# Substitutions in an antibody Fv directed at a DUF4158 domain-containing protein

The target was a DUF4158 domain-containing protein from Bacillales.

Target sequence: MEQQWTKEELIEYFSLLQPERQLIEAKNFETRLGFAVLFKYFQHEARFPDRAEDVPLPVIEFLAKHLRVSTDHFNSPSFLYKHKMT

Starting Fv, with each chain numbered sequentially: VH: EVQLVESGGGLVQPGGSLRLSCAASGFDISDSDTHWVRQAPGKGLEWVARIFITFSDINYADSVKGRFTISADTSKNTAYLQMNSLRAEDTAVYYCARLDDDSGSIALAYWGQGTLVTVSS VL: DIQMTQSPSSLSASVGDRVTITCRASQDIDIALAWYQQKPGKAPKLLIYSASSLQSGVPSRFSGSGSGTDFTLTISSLQPEDFATYYCQQRDKDPWTFGQGTKVEIK

Modelled complex:
């Protein structure tokens, strides 16, 4: 995945649609960001990231703003959730 | 310095309309949420509405749905609350507030000083 | 909607007292809870976010604890400037909702 994104590109490719947002908000508060990041990464790349570092920080920050959560939530819980999805 | 200034409060008759403004400075309103929170005289805080204009993300409390409309004008760095079909129970001080996304607090860290709306015959 | 219930509704205390205020959510909100202080005629002031994190500029005598449904705000040694009304607020799900408030008064 590209590491650099303009604000306009983030809005175009990584904005959460209302049905997607409802799905993500059903997750526990601390796991929402991890799920959203994996969900949107998969939509864009048609694969999950191998490591957390494969996800560009701007994408993580953009989704955290949309969900009103701290970027700190994209750590161990996100990785465990990835295993459950496979 | 982050600052929020409400204006547009006043006395209005039941069934009337009023538009509140929340002028922002020291940040861009497109970068975070703007919220309206009200407090009736001698009562507690009640969340009213929010807007995150960048995502077209708008929500309302059930008590105001269909009567109040939140909006924003990014060129003026100002949010608005259009209040229609006003009732006596809408009498309150109306605050605008903003999330602090720079510190990671993700809570209503910045508040204006409020504007009073009185709905009375 | 998630209902937030504070206890007590009011209390009287002396300078130097340890004060404890509780907040209960009607459903699990994880750590998505904030505490605010409000003095008469003033806007609310954020004290605690994410249940236990102290907002910048807030004195260390304020602390928050809890997760899930039960939360506590503690003032370890009450000061004259701490006589105010305190609100909890959940931000887990829309609509965001406040507790009814706890008034802390001079004994």
């Amino acid at each position: 995945m590209e590491q650099q994104w303009t604000k306009e590109e983030l809005i175009e490719y990584f904005s959460l649609l209302q049905p997607e947002r409802q799905l993500i908000e059903a997750k526990n508060f601390e796991t929402r960001l991890g799920f959203a990041v994996l969900f949107k990464y998969f939509q864009h790349e048609a694969r999950f990231p191998d490591r957390a570092e494969d996800v560009p920080l701007p994408v993580i920050e953009f989704l955290a703003k949309h969900l009103r959560v701290s970027t700190d939530h994209f750590n161990s819980p996100s990785f465990l959730y990835k295993h459950k999805m496979t | 310095e982050v600052q929020l200034v409400e204006s547009g409060g006043g006395l209005v008759q039941p069934g009337g309309s009023l538009r509140l403004s929340c002028a922002a400075s020291g940040f861009d309103i497109s970068d975070s949420d703007t919220h309206w929170v009200r407090q009736a005289p001698g009562k507690g805080l009640e969340w009213v509405a929010r807007i995150f204009i960048t995502f077209s993300d708008i929500n309302y409390a059930d008590s105001v749905k269909g009567r109040f409309t939140i909006s924003a004008d990014t060129s003026k760095n100002t949010a608005y609350l259009q209040m229609n079909s006003l009732r006596a129970e809408d009498t309150a001080v109306y605050y605008c507030a903003r999330l602090d996304d720079d510190s990671g607090s993700i809570a209503l860290a910045y508040w204006g000083q409020g504007t009073l709306v009185t709905v009375s015959s | 909607d998630i209902q937030m219930t504070q206890s007590p509704s009011s209390l009287s205390a002396s300078v130097g007292d340890r004060v404890t205020i509780t907040c209960r959510a009607s459903q699990d909100i994880d750590i998505a809870l904030a505490w605010y202080q409000q003095k008469p005629g003033k806007a609310p002031k954020l004290l605690i976010y994410s249940a236990s994190s102290l907002q910048s500029g807030v004195p260390s005598r304020f602390s928050g604890s809890g997760s899930g449904t039960d939360f506590t705000l503690t003032i370890s040694s009450l000061q004259p400037e701490d006589f105010a009304t305190y609100y909890c607020q959940q931000r887990d799900k829309d609509p965001w909702t406040f507790g009814q408030g706890t008034k802390v008064e001079i004994k």

All structures and binding effects described here were predicted by a model, and none was measured.

## Heavy-chain Asp57→Glu

The first substitution lengthened heavy-chain Asp57, in CDR-H2, which formed salt bridges with target Arg21 and Arg68. Predicted affinity was reduced, and the starting design remained the baseline. The variant could not be placed reliably on the target. Since the charge was conserved, the extra methylene may have mispositioned the carboxylate.

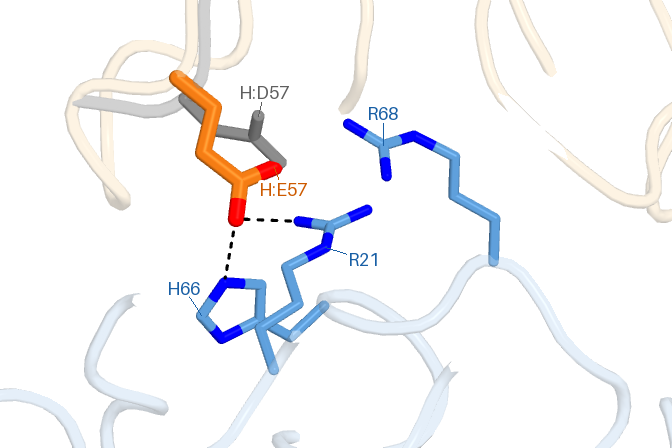
Heavy-chain Asp57→Glu, with the old side chain gray, the new one orange, and target Arg21, His66 and Arg68 blue. In every panel, a dashed line is a polar contact in that particular model; the discussion ignores those that don't recur across predictions.

## Heavy-chain Asp33→Ile and light-chain Asp30→Ile

Heavy-chain Asp33 (CDR-H1) lay against target Arg68 in a salt bridge. Light-chain Asp30 (CDR-L1) touched target Phe29 and Glu30, hydrogen-bonding to the latter's backbone. Given isoleucine at both positions, the model expected diminished binding, and the baseline stood. No dependable binding geometry emerged, and either lost carboxylate could have been responsible.

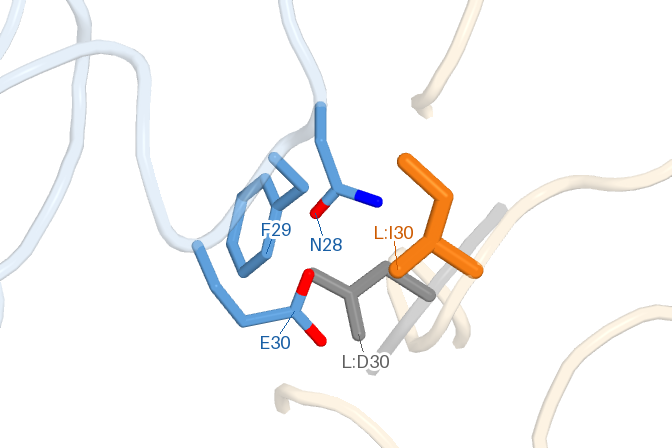
Light-chain Asp30→Ile beside target Asn28, Phe29 and Glu30.

## Light-chain Ile31→Gly

Light-chain Ile31, in CDR-L1, rested against target Phe29 and Glu30. Removing its side chain seemed to help predicted binding, and this design became the baseline. Glycine only grazed the same residues, so the contacts did not explain the gain.

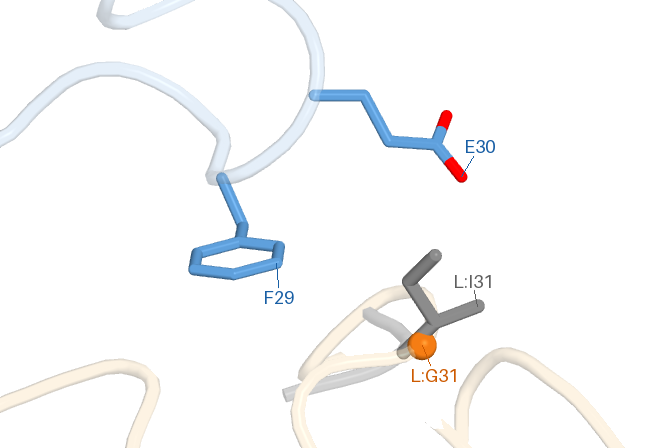
Light-chain Ile31→Gly with target Phe29 and Glu30.

## Heavy-chain Asp57→Glu alongside light-chain Gly31

In the new baseline, heavy-chain Asp57 bridged to target Arg68 alone. The sequence containing glutamate here was predicted to bind far more loosely and was set aside. The complex was again uncertain, reinforcing the inference that side-chain length mattered.

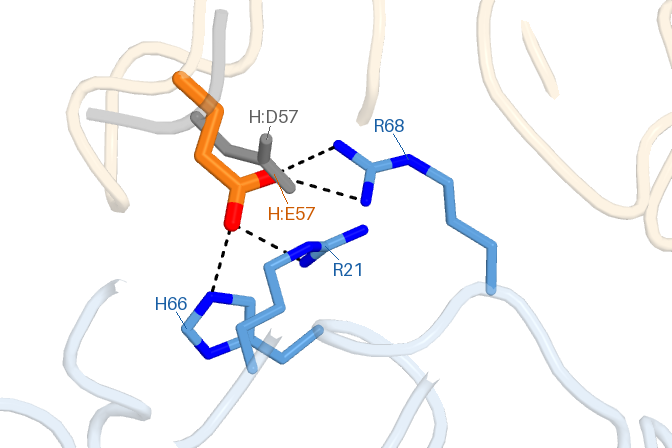
Heavy-chain Asp57→Glu near target Arg21, His66 and Arg68.

## Light-chain Lys93→Leu

Light-chain Lys93, in CDR-L3, held its positive charge near target Arg32. Computed affinity after substitution by leucine was essentially unchanged, and the baseline kept lysine. Leucine removed the like-charge pairing and touched target Glu25, suggesting that any repulsion had cost little.

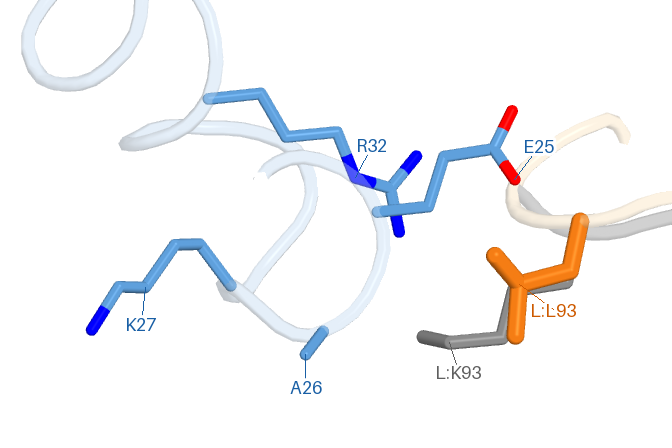
Light-chain Lys93→Leu with target Glu25, Ala26, Lys27 and Arg32.

## Heavy-chain Phe52→Leu

Heavy-chain Phe52, in CDR-H2, leaned on target Lys65. Given leucine instead, the model expected roughly unaltered binding, so the baseline stayed. The smaller side chain merely brushed target Lys65 and Arg68, implying that the aromatic contact was dispensable.

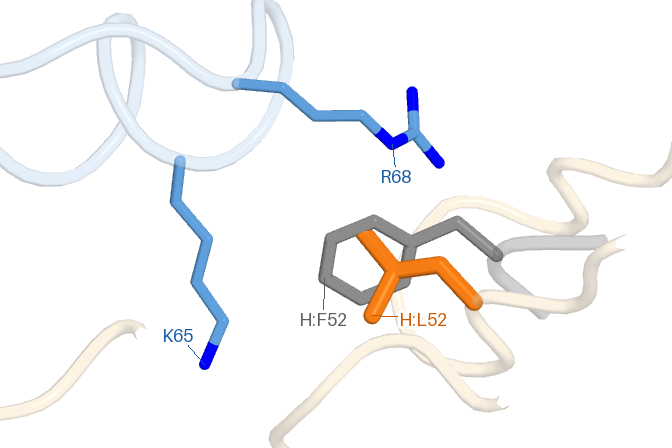
Heavy-chain Phe52→Leu beside target Lys65 and Arg68.

## Heavy-chain Asp57→Thr and Leu99→Tyr

Both original heavy-chain residues engaged target Arg68, Asp57 by a salt bridge and Leu99 (CDR-H3) by packing. In the model, the paired substitutions appeared to hurt binding severely, and neither was kept. No convincing complex was found. Lost charge and added bulk were both plausible causes, which this design could not separate.

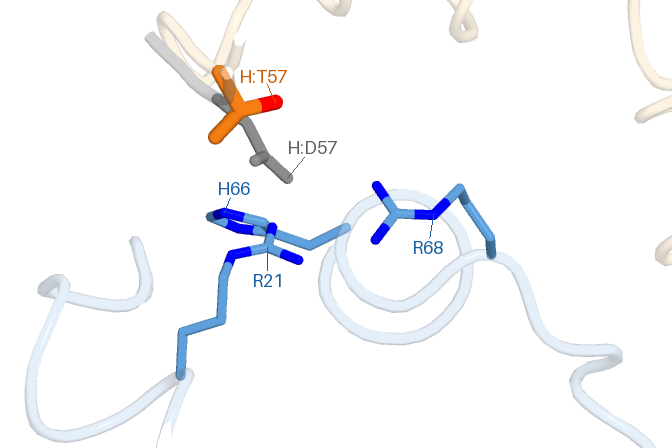
Heavy-chain Asp57→Thr with target Arg21, His66 and Arg68.

## Heavy-chain Asp31→Tyr

Heavy-chain Asp31, in CDR-H1, made a backbone hydrogen bond to target Lys65. The sequence containing tyrosine was predicted to bind much more loosely and was dropped. Its placement was unresolved. A backbone bond alone did not explain this sensitivity, but a small acid may have suited the nearby target Lys7 and Lys65.

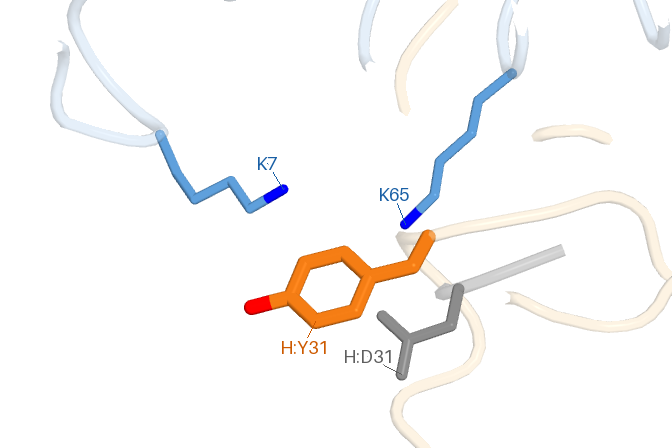
Heavy-chain Asp31→Tyr near target Lys7 and Lys65.

## Light-chain Gly31→Ile and Ser50→Asp

Light-chain Gly31 scarcely reached target Phe29 and Glu30, while light-chain Ser50, in CDR-L2, had no persistent target partner. Predicted affinity after the two substitutions was improved, and both entered the baseline.

Ile31 regained its packing, and Asp50 hydrogen-bonded to target His73. This design differed from the start only by Asp50, yet surpassed a baseline that had already bettered the start. The new bond between carboxylate and imidazole was therefore the likely source of the gain.

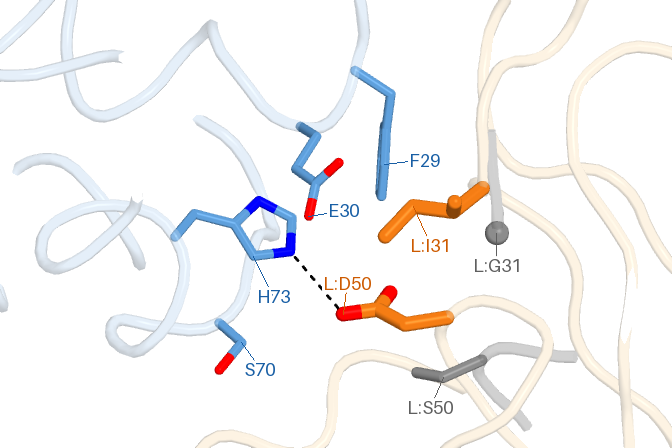
Light-chain Gly31→Ile and Ser50→Asp with target Phe29, Glu30, Ser70 and His73.

## Heavy-chain Gly104→Leu

Heavy-chain Gly104, in CDR-H3, made glancing contact with target Ser70. Given leucine there, the model expected diminished binding, and glycine was retained. Leucine only skimmed target Ser70, Thr71 and Asp72, perhaps restricting the loop without supplying useful packing.

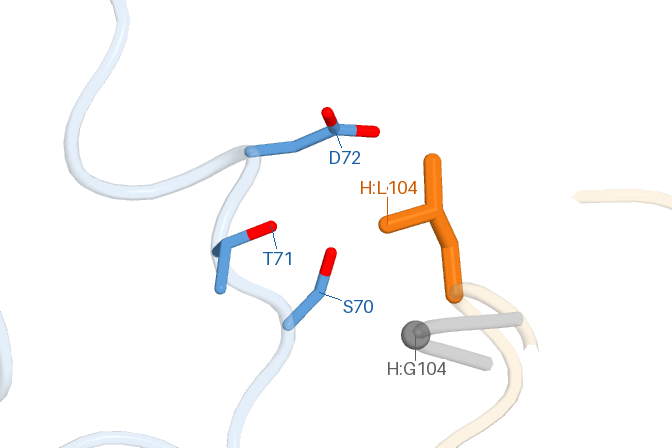
Heavy-chain Gly104→Leu beside target Ser70, Thr71 and Asp72.

## Light-chain Ile29→Trp

Light-chain Ile29, in CDR-L1, lay just within reach of target Phe29. Tryptophan seemed to hurt modelled binding greatly and was not adopted. It found no lasting target contact, and other light-chain interactions disappeared: Asp30 with the target's Glu30 backbone, Ile31 with target Glu30, and Asp50 with target His73. The bulky ring probably displaced its neighbours.

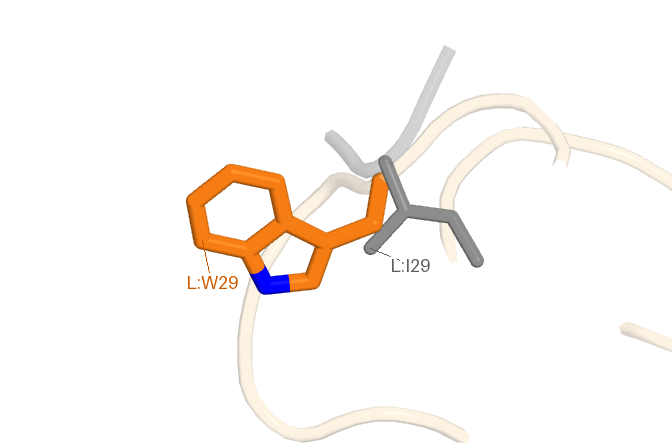
Light-chain Ile29→Trp, with no target residue near enough to be drawn.

## Light-chain Asp30→Gly

Light-chain Asp30 touched target Phe29 and hydrogen-bonded to the backbone of both Phe29 and Glu30, despite the latter's negative charge. The sequence containing glycine was predicted to bind more loosely, leaving the baseline in place. Only a faint contact with target Glu30 survived. The hydrogen bonds and packing apparently outweighed any repulsion between the acids.

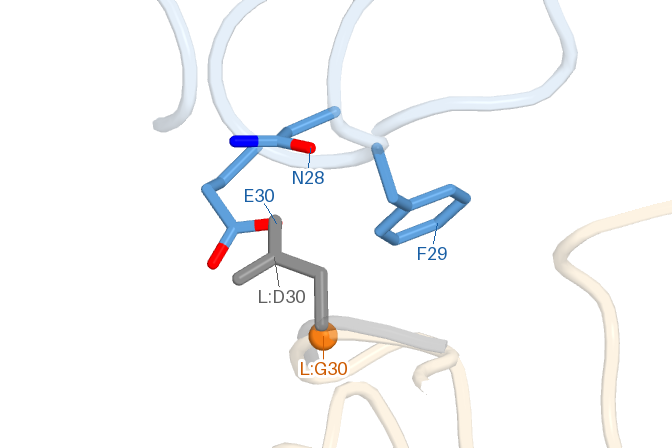
Light-chain Asp30→Gly with target Asn28, Phe29 and Glu30.

## Heavy-chain Asp33→Arg

This substitution reversed the charge of heavy-chain Asp33, a salt-bridge partner of target Arg68. Predicted affinity was sharply reduced, and aspartate stayed. The model settled on no trustworthy arrangement, as might follow from putting a long cation beside another arginine.

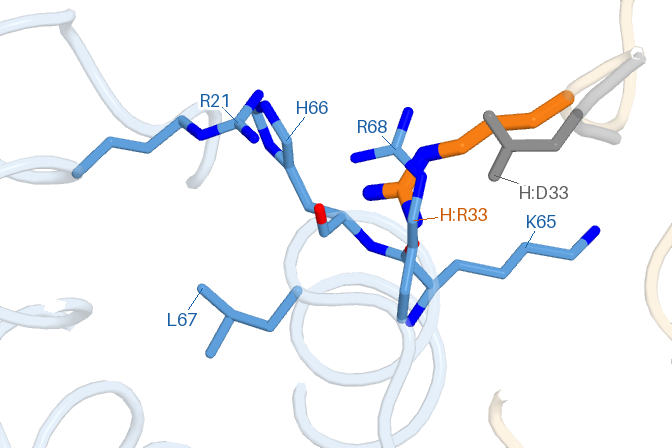
Heavy-chain Asp33→Arg, overlaid on the earlier design's pose, with target Arg21, Lys65, His66, Leu67 and Arg68.

## Heavy-chain Ile106→Pro

Heavy-chain Ile106, in CDR-H3, sat against the target loop residues Arg68 and Val69. Given proline, the model expected improved binding, and this design became the baseline. Proline kept both contacts and also met target Ser70. Its compact ring may have fitted this loop more closely or steadied CDR-H3.

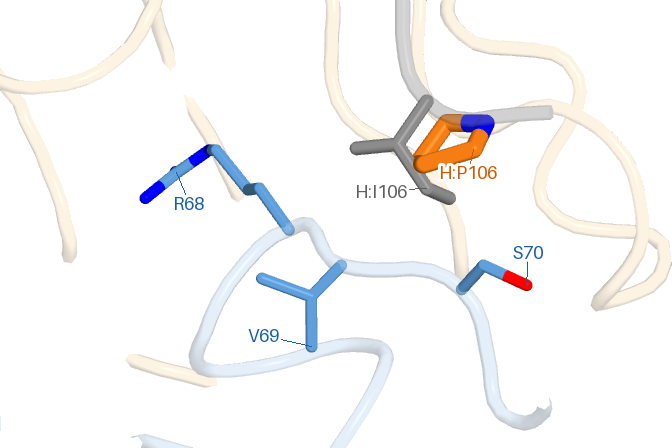
Heavy-chain Ile106→Pro against target Arg68, Val69 and Ser70.

## Heavy-chain Leu99→Tyr

Heavy-chain Leu99, which flanked target Arg68, was now replaced on its own. The substitution appeared to hurt predicted binding and was not carried forward. Tyrosine lost the Arg68 contact and hardly reached target Lys65, suggesting that its ring did not fit the space leucine had occupied.

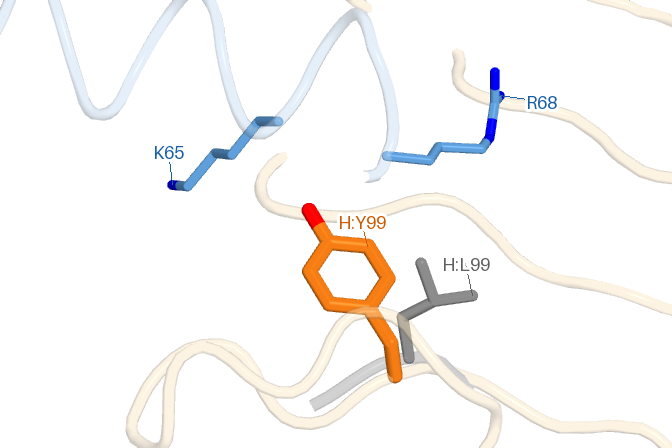
Heavy-chain Leu99→Tyr near target Lys65 and Arg68.

## Light-chain Asp30→Ile and Asp92→Tyr

Light-chain Asp30 hydrogen-bonded to the target backbone at Phe29 and Glu30. Light-chain Asp92, in CDR-L3, held target Arg32 through a salt bridge and a backbone hydrogen bond. The sequence containing both substitutions was predicted to bind far more loosely and was discarded. It had no well-defined pose. Lost polar bonds or added bulk at either site could have contributed.

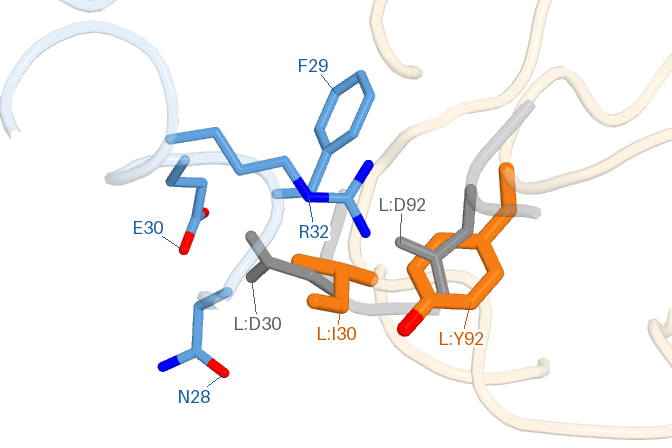
Light-chain Asp30→Ile and Asp92→Tyr with target Asn28, Phe29, Glu30 and Arg32.

## Heavy-chain Asp33→Ser

Here a small, neutral side chain replaced heavy-chain Asp33, still paired with target Arg68. Computed affinity was greatly reduced, and the baseline held. The binding mode was uncertain, as with isoleucine and arginine at this position. All three lacked the carboxylate, which pointed to the salt bridge as the important feature.

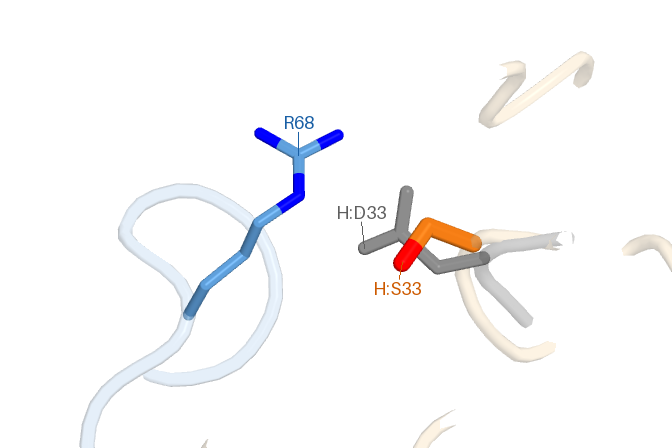
Heavy-chain Asp33→Ser, overlaid on the earlier design's pose, beside target Arg68.

## Light-chain Asp92→Asn

Light-chain Asp92, salt-bridged to target Arg32, was exchanged for its neutral amide. Given this substitution, the model expected much the same binding, and aspartate was kept. Asparagine preserved the backbone hydrogen bond and replaced the salt bridge with another hydrogen bond, while light-chain Lys93 no longer lay close to target Arg32. Neutral bonding may have sufficed, perhaps helped by reduced repulsion.

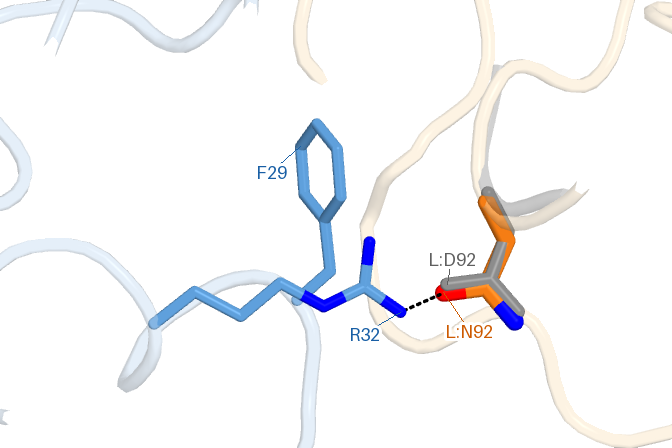
Light-chain Asp92→Asn with target Phe29 and Arg32.

## Light-chain Ser50→Asp with heavy-chain Ile106→Pro

The best design differed from the start by these two substitutions, light-chain position 31 having returned to isoleucine. It was predicted to bind far better than the starting Fv, and its interface was modelled with confidence.

Final sequence: VH: EVQLVESGGGLVQPGGSLRLSCAASGFDISDSDTHWVRQAPGKGLEWVARIFITFSDINYADSVKGRFTISADTSKNTAYLQMNSLRAEDTAVYYCARLDDDSGSPALAYWGQGTLVTVSS VL: DIQMTQSPSSLSASVGDRVTITCRASQDIDIALAWYQQKPGKAPKLLIYDASSLQSGVPSRFSGSGSGTDFTLTISSLQPEDFATYYCQQRDKDPWTFGQGTKVEIK

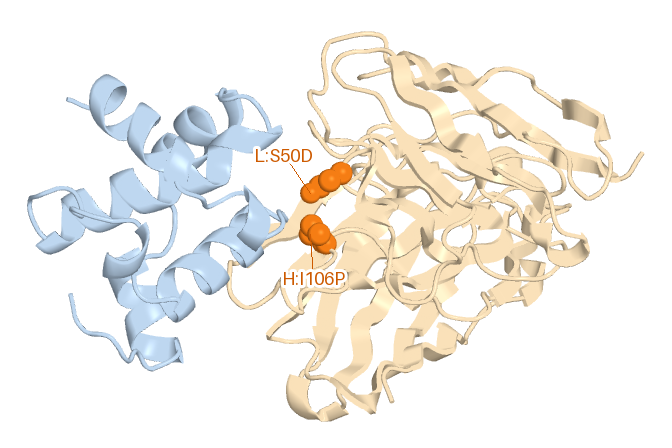
The final complex, with the target pale blue, the binder pale orange, and light-chain Asp50 and heavy-chain Pro106 as orange spheres.

## What the target asked of a binder

The predictions favored an interface built around target Arg68. Short acids at heavy-chain positions 33 and 57 complemented its charge, with Asp57 also reaching target Arg21. Compact nonpolar residues, heavy-chain Leu99 and Pro106, supplied packing around Arg68, and heavy-chain Asp31 suited target Lys7 and Lys65. Heavy-chain Arg50 and light-chain Arg91 and Trp96 also contacted Arg68 but were never varied.

On the light chain, the model favored small hydrogen-bonding side chains: Asp30 for the target backbone at Phe29 and Glu30, Asp50 for target His73, and either aspartate or asparagine at position 92 for target Arg32. Light-chain position 93 and heavy-chain position 52 tolerated leucine, and light-chain position 31 did not require a side chain.

The predictions argued against removing the acids around target Arg68, or lengthening heavy-chain Asp57 by even one carbon. They also disfavored the bulky replacements tried at heavy-chain positions 31, 99 and 104 and light-chain position 29. Removing a like-charge pairing brought no predicted gain in itself, and was costly where the same residue also supplied hydrogen bonds.